Interviewer: The target is a type II toxin-antitoxin system VapC family toxin, with this sequence: MKQQNGKEYKYLLDSSAFFALFEDEAGAATVQELLAKAQKGDIIIFSSFVSYTEVFYVTYQEEGEEEAQRRVNLMKRLTIKRVDSSEELGLIAGKLKATEKISFADAWVAATAIMLDAILVHKDPEFEALEDELEMLKLPYKKS

The starting binder is: MKIKEEDFFEAGITNEQIELMIKEGMLTESSLEAESGNAIVLIELRLEQKKKAQEEGKEDVQELIEAYEKALKFLKQ

Structure prediction before any mutation:
């Protein structure tokens, strides 16, 4: 009941949500609308520090360093609150990594969403193992 | 700055150009009520993508490119 009265909607964008936006993939319009709502002041959007690293290295590999830096700079201009590491957050991530079959980066992302009680926005099937532990907004999955 | 529909007409953006921007998801009720900051970033992103695609011969989207350029000029004033 308390969650319905004055609930502040918090979202966390996984790297896959950023790639949906940058690549104009299925789900890009959803991320664009969330960003508009955040700019309007209706919701708060967070991102993990690891997502900046992931956007950088993946883009670097695919398109080179200049484009990688450009995308990271765009992330910094968006209405998103970056969540950096802390001991508390790292121990939550460590527990997830020890108990779930997920990548180290995804453990940090999931830990951040858990700590903030935020809805995780993603299109990465690896997060499906965590559906009992946090709320998710799944972007449309593309078949390979 | 908040974006109002009448501001697009002052910027010289035509009804057809507005419809193209709506199809791209750039103009929604939320975005029209929001501050312009994210809109500028997103339009810049899409403009660069569309210019590159047109230069490579993959798309013919000159009207959308012009709409984005007009919108950015207005929003950055």
């Amino acid at each position: 009941m308390k969650q319905q009265n004055g609930k502040e909607y918090k979202y966390l964008l996984d790297s896959s949500a950023f790639f949906a936006l940058f690549e104009d993939e299925a789900g890009a319009a959803t991320v664009q609308e969330l960003l508009a709502k955040a700019q309007k002041g209706d919701i708060i959007i967070f991102s993990s520090f690891v997502s900046y690293t992931e956007v950088f290295y993946v883009t670097y590999q695919e398109e080179g360093e200049e484009e990688a830096q450009r995308r990271v700079n765009l992330m910094k201009r968006l209405t998103i609150k970056r969540v950096d590491s802390s001991e508390e957050l790292g121990l939550i991530a460590g527990k997830l990594k020890a108990t779930e079959k997920i990548s180290f980066a995804d453990a940090w992302v999931a830990a951040t969403a858990i700590m903030l009680d935020a809805i995780l926005v993603h299109k990465d099937p690896e997060f499906e193992a965590l559906e009992d532990e946090l709320e998710m907004l799944k972007l449309p999955y593309k078949k390979s | 700055m908040k974006i109002k529909e009448e501001d697009f007409f002052e910027a010289g953006i035509t009804n057809e150009q507005i419809e193209l921007m709506i199809k791209e998801g750039m103009l929604t009720e939320s975005s029209l009520e929001a501050e312009s900051g994210n809109a500028i970033v997103l339009i810049e992103l899409r403009l660069e993508q569309k210019k590159k695609a047109q230069e490579e011969g993959k798309e013919d989207v000159q009207e959308l490119i012009e709409a984005y350029e007009k919108a950015l000029k207005f929003l950055k004033q």

Designer: None of these binders has been made or tested; all structures and outcomes are computed.

Interviewer: True or false: relative to the starting design, E33G is predicted to favor binding.

Designer: True, and by a wide margin. The binder's loop glutamate gives up its salt bridge with target K40, which glycine only grazes, but binder L32 gains a backbone hydrogen bond to that lysine. Glycine's flexibility may let the loop settle closer. This mutant becomes the incumbent.

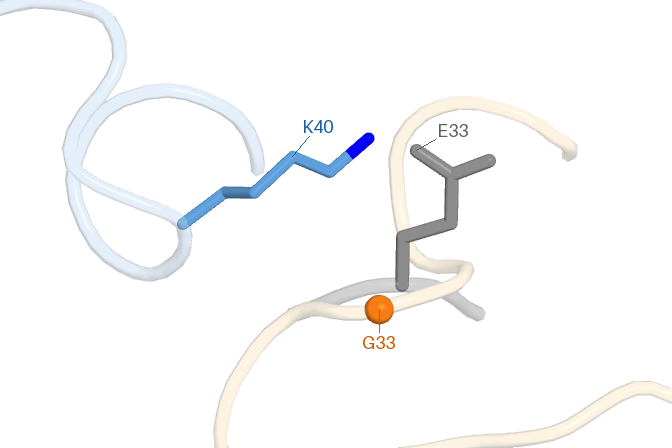
E33G beside target K40, with the old side chain gray, the new one orange and target residues blue. Throughout, dashed lines are the polar contacts of just the one model drawn; the description keeps to bonds found in a majority of the models.

Interviewer: Would a mutant with L32I, V41K, E48A and Q49K be expected to bind better or worse than the incumbent?

Designer: Much worse, with no reliable docked position. In the binder's third helix, V41 rests against target L74, R77 and L78, a mostly greasy patch whose arginine could repel lysine. E48's salt bridge to target R70 also goes. No single mutation can be blamed.

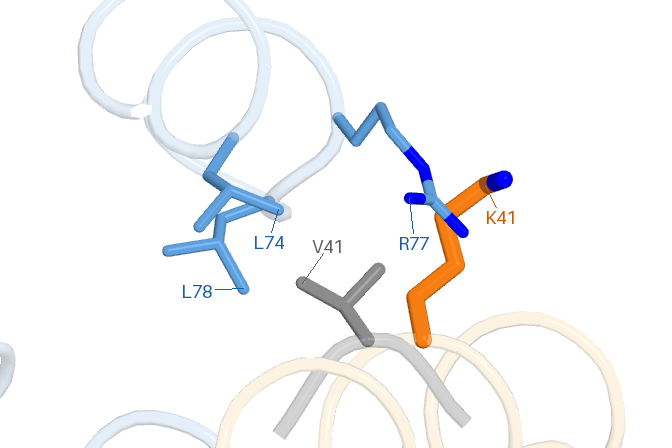
V41K laid onto the earlier design's pose, near target L74, R77 and L78.

Interviewer: Is a mutant with A34V, E35K, L42V and E44A predicted to bind worse?

Designer: Yes, far worse, and its placement is uncertain. Valine may not reach target L21, Q32 and L35 as binder L42 does, and alanine cannot keep E44's salt bridge with target R77. The loop mutations facing target Q39 could contribute too.

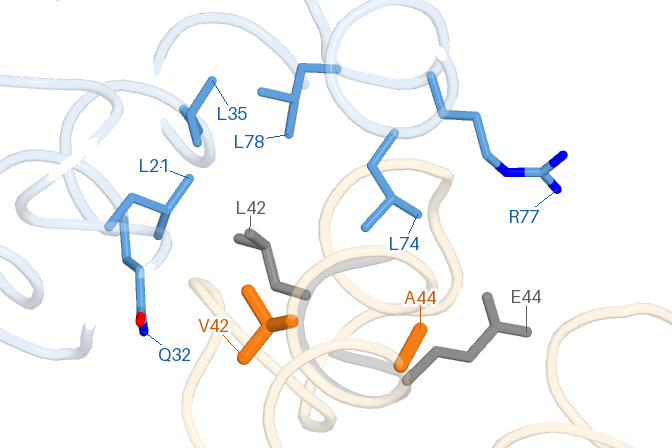
L42V and E44A with target L21, Q32, L35, L74, R77 and L78.

Interviewer: Do A34S, E35I, S36N and L45M make a weaker or stronger partner in the prediction?

Designer: Much weaker, it appears, with no dependable binding mode. Binder positions 34 to 36 lie by target Q39, where the loop enters the third helix, and L45 leans on target F22. Either region could be disturbed.

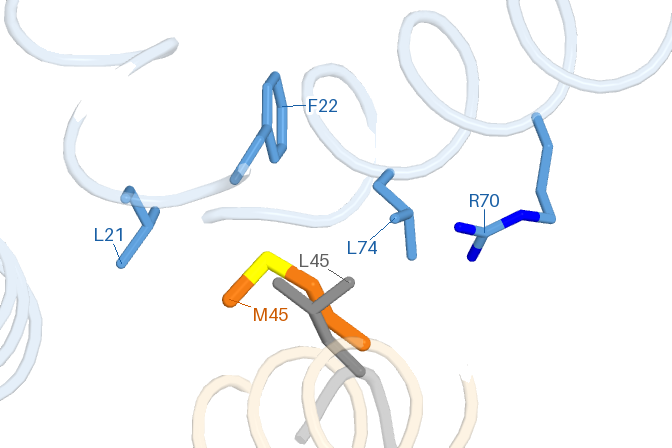
L45M with target L21, F22, R70 and L74.

Interviewer: Is a mutant with S30R, A34I, L42M and R46L expected to outperform the incumbent?

Designer: No, it underperforms badly and finds no convincing fit. Binder R46 forms a salt bridge with target D24 and hydrogen bonds to target Q32 and the L21 backbone, all impossible for leucine's side chain. Binder S30's bond to target E33 is also at risk, so the cause remains open.

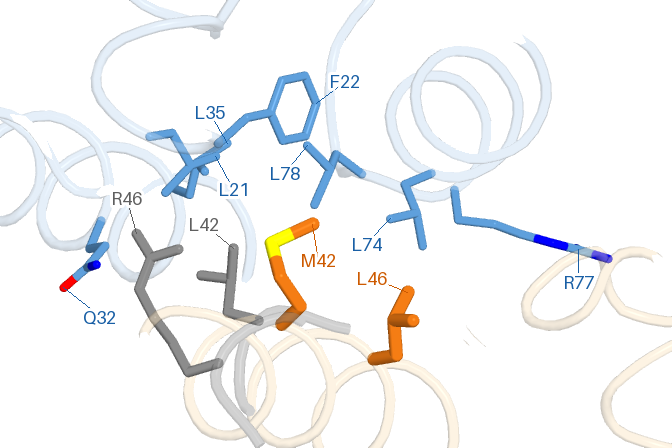
L42M and R46L with target L21, F22, Q32, L35 and L78.

Interviewer: Does S36N alone improve predicted recognition of the target?

Designer: No, recognition worsens sharply. Binder S36 only brushes target Q39, asparagine makes no lasting contact, and binder M26 gains packing against target Q32. That hardly explains the loss; perhaps serine suits the start of the helix better. This mutation could account for much of the earlier loss in the mutant containing it.

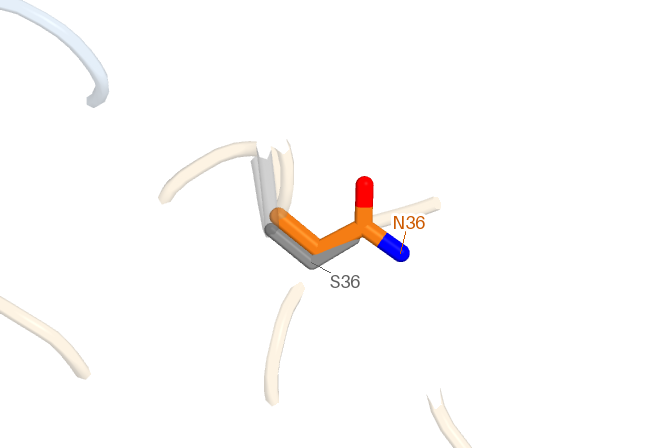
S36N, with no target residue close enough to be drawn.

Interviewer: True or false: I22K would favor binding in the model.

Designer: True, it is a clear gain. Neither residue at this position in the binder's second helix holds a contact with the target, though binder T28 now nestles against target E33. Any benefit is presumably indirect. This mutant is the new incumbent.

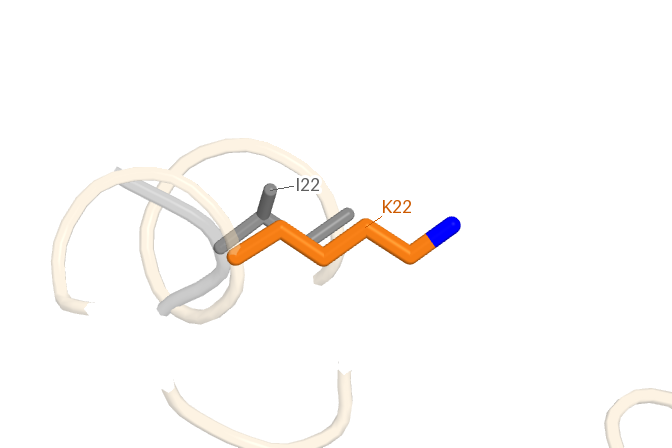
I22K, with no target residue near enough to be shown.

Interviewer: Would R46D be expected to bind better or worse?

Designer: Far worse, with no trustworthy docking. Aspartate is too short to replace arginine's bonds to target L21 and Q32, and it brings negative charge toward target D24. As a lone mutation, it suggests that binder R46 is an anchor.

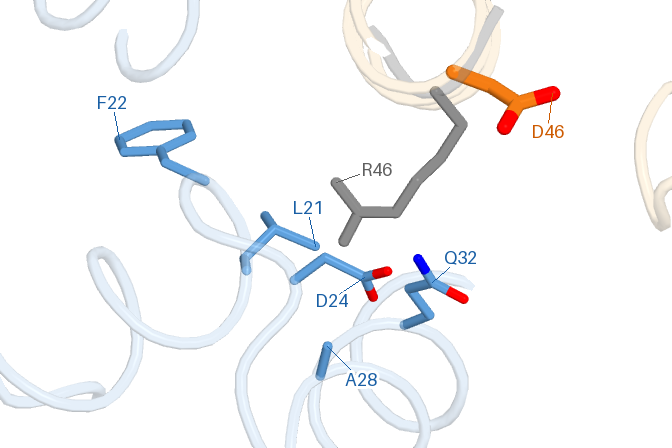
R46D with target L21, F22, D24, A28 and Q32.

Interviewer: Is a mutant with E24V, G25L, S30R and L32E predicted to bind worse?

Designer: Yes, much worse, and it has no settled placement. In the incumbent, binder E24 and G25 bond to target Q32 through backbone atoms, as S30 and L32 do to target K40. Such bonds depend on the chain's shape, which these mutations may collectively alter.

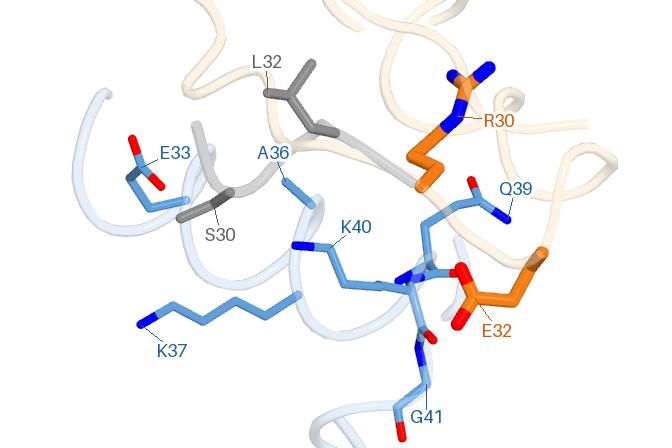
S30R and L32E laid onto the earlier design's pose, near target E33, A36, K37, Q39 and K40.

Interviewer: Does G37A make a weaker or stronger partner, as modelled?

Designer: Far weaker, it appears, with no credible docked arrangement. Binder G37, early in the third helix, makes a backbone hydrogen bond with target Q39. I infer that the approach is too close for even an added methyl group.

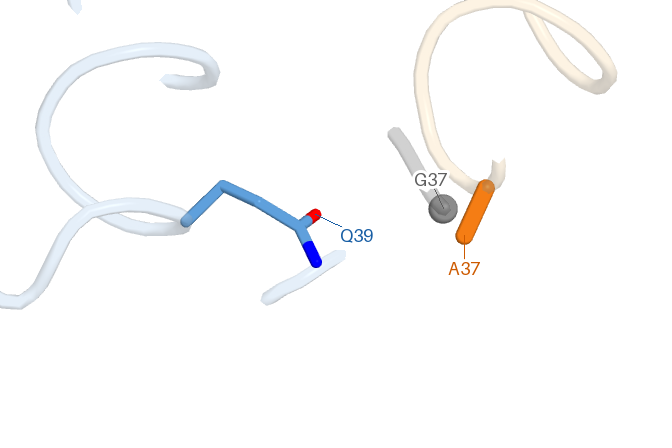
G37A beside target Q39.

Interviewer: Is A34V alone expected to outperform the incumbent?

Designer: No, it plainly underperforms. Valine still sits against target Q39 and K40, but binder S30 and L32 lose their backbone bonds to K40, and binder T28 loses its packing with target E33. The branched side chain probably props the loop away.

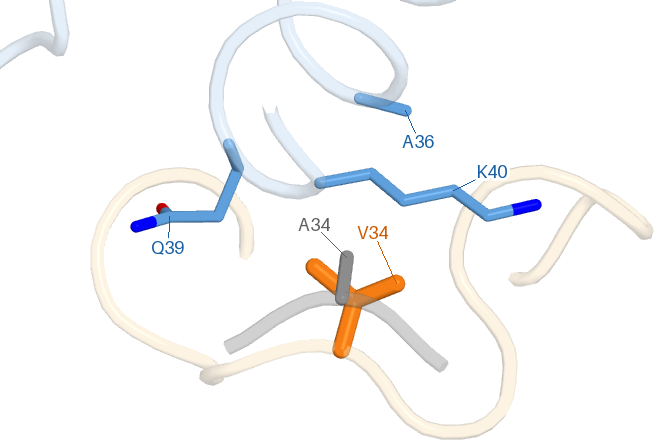
A34V with target A36, Q39 and K40.

Interviewer: Do E24L, L32W, N38Y and Q49H improve predicted recognition?

Designer: No, it worsens greatly, and the complex becomes uncertain. Binder N38 hydrogen bonds to target T79 and the L35 backbone while tucked against Q39 and L78. A bulky tyrosine is unlikely to reproduce that network, though the other mutations may share the blame.

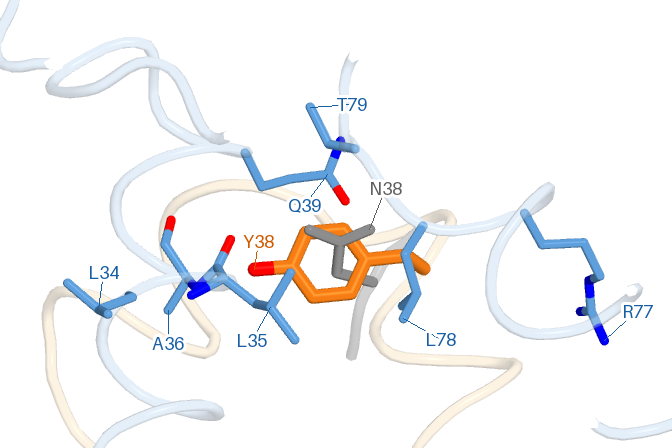
N38Y laid onto the earlier design's pose, near target L35, Q39, L78 and T79.

Interviewer: True or false: G25K, M26I, L42I and K52E together are predicted to favor binding.

Designer: True, clearly so. Binder K25 keeps the backbone bond to target Q32 and adds packing against target A29. Binder E29 gains a backbone bond to target K40, and binder N38 presses against target L35. There are costs: binder I42 retains target Q32 but loses L21, L35 and L78, while binder E24's bond to Q32 and T28's packing disappear. Binder I26 only skims Q32, and E52 makes no steady contact. The credit belongs to the set, which carries forward as the incumbent.

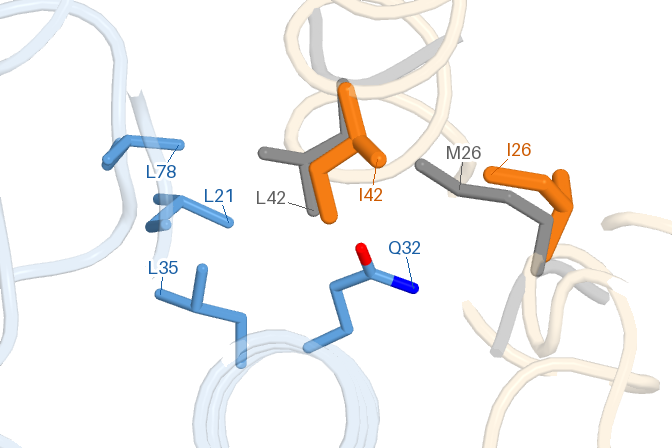
L42I and M26I with target L21, Q32, L35 and L78.

Interviewer: Would T28S be expected to bind better or worse?

Designer: Plainly worse. Serine keeps the loop's hydrogen bond to target E33, while binder N38 loses a hydrogen bond to target Q39. Threonine's methyl group may steady the loop, but the contacts leave that uncertain.

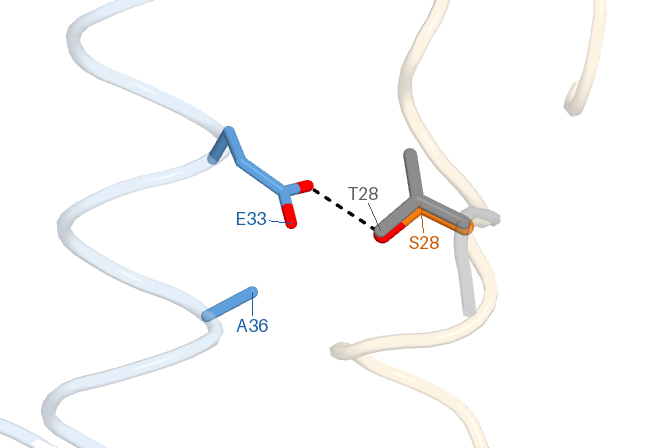
T28S with target E33 and A36.

Interviewer: Is Q49L predicted to bind worse?

Designer: No, about equally. Glutamine's bond to the target's F22 backbone gives way to leucine lying against target E23, and binder L45 gains contact with target L21. Binder N38 again loses a bond to Q39. New packing may offset the lost bonds, and the incumbent stays.

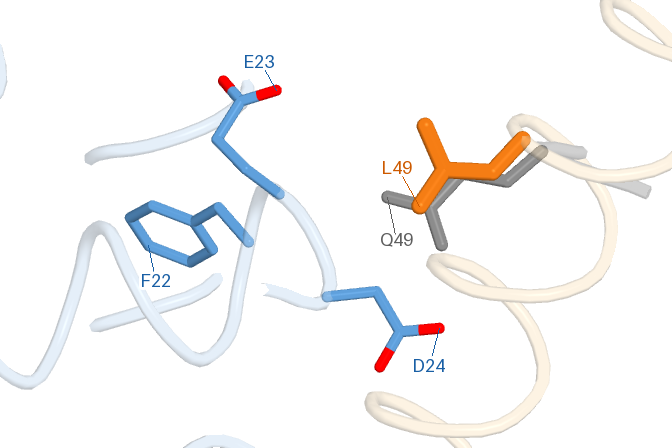
Q49L with target F22, E23 and D24.

Interviewer: Does E35F make a weaker or stronger partner in the prediction?

Designer: Much weaker, it appears. Phenylalanine still touches target Q39, but backbone bonds from binder E29 to target K40 and from binder G37 to Q39 vanish, as does binder N38's packing with target L78. Binder E48 also nears the like-charged target E67. The ring seems to shift the whole fit.

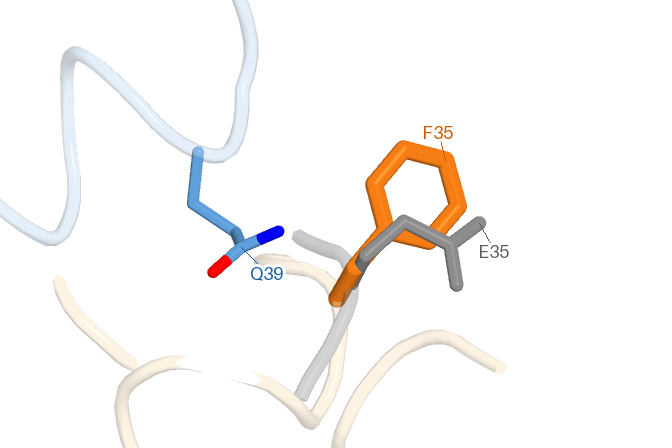
E35F beside target Q39.

Interviewer: Is E44D expected to outperform the incumbent?

Designer: No, they perform alike. The shorter aspartate hardly reaches target R77, so the salt bridge goes with no evident cost, suggesting it contributes little. The incumbent stays.

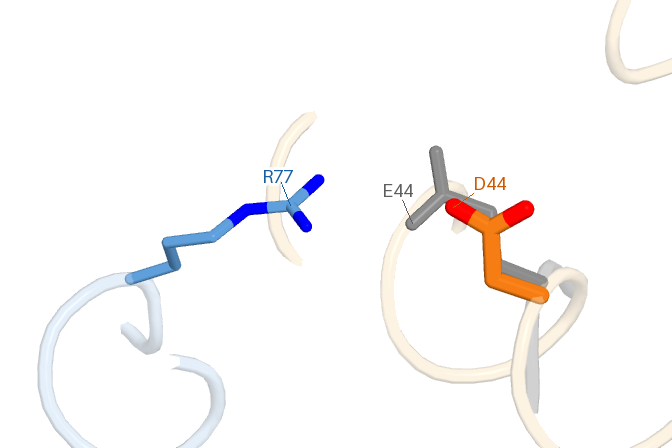
E44D beside target R77.

Interviewer: Which design comes out best overall?

Designer: The one carrying I22K, G25K, M26I, E33G, L42I and K52E. It is predicted to bind far better than the start, with a confidently modelled interface. Its sequence is: MKIKEEDFFEAGITNEQIELMKKEKILTESSLGAESGNAIVIIELRLEQKKEAQEEGKEDVQELIEAYEKALKFLKQ

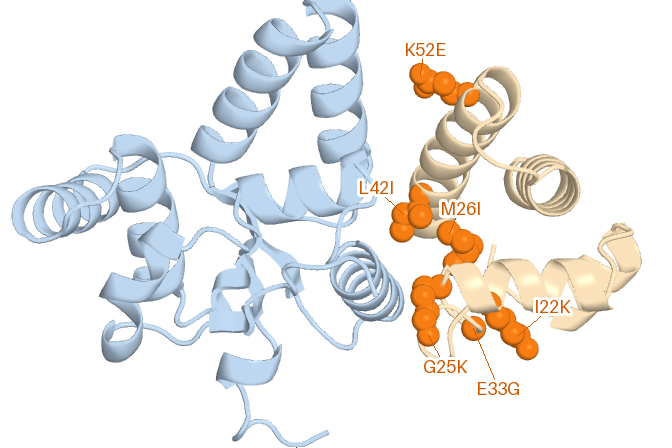
The whole final complex, target pale blue and binder pale orange, with side chains that differ from the start as orange spheres.

Interviewer: What does this target want from a binder?

Designer: The predictions favor a close-fitting loop and helix whose backbone bonds to target Q32, Q39 and K40. On the binder, that means glycine at 33 and 37, alanine at 34, serine at 36, and threonine at 28 facing target E33.

They also favor a long, positive arginine at binder position 46, reaching target D24, Q32 and the L21 backbone. In the best model, the small polar N38 bonds to target L35, Q39 and T79, while hydrophobic V41, I42 and L45 cover target L74, L78, Q32 and F22, though none of these binder residues is varied alone. Binder position 44 tolerates a shorter acid, and 49 accepts leucine.

The changes to avoid, by these predictions, are an acid at binder position 46, an aromatic ring at 35, and added bulk at 34, 36 or 37, where the binder passes target Q39.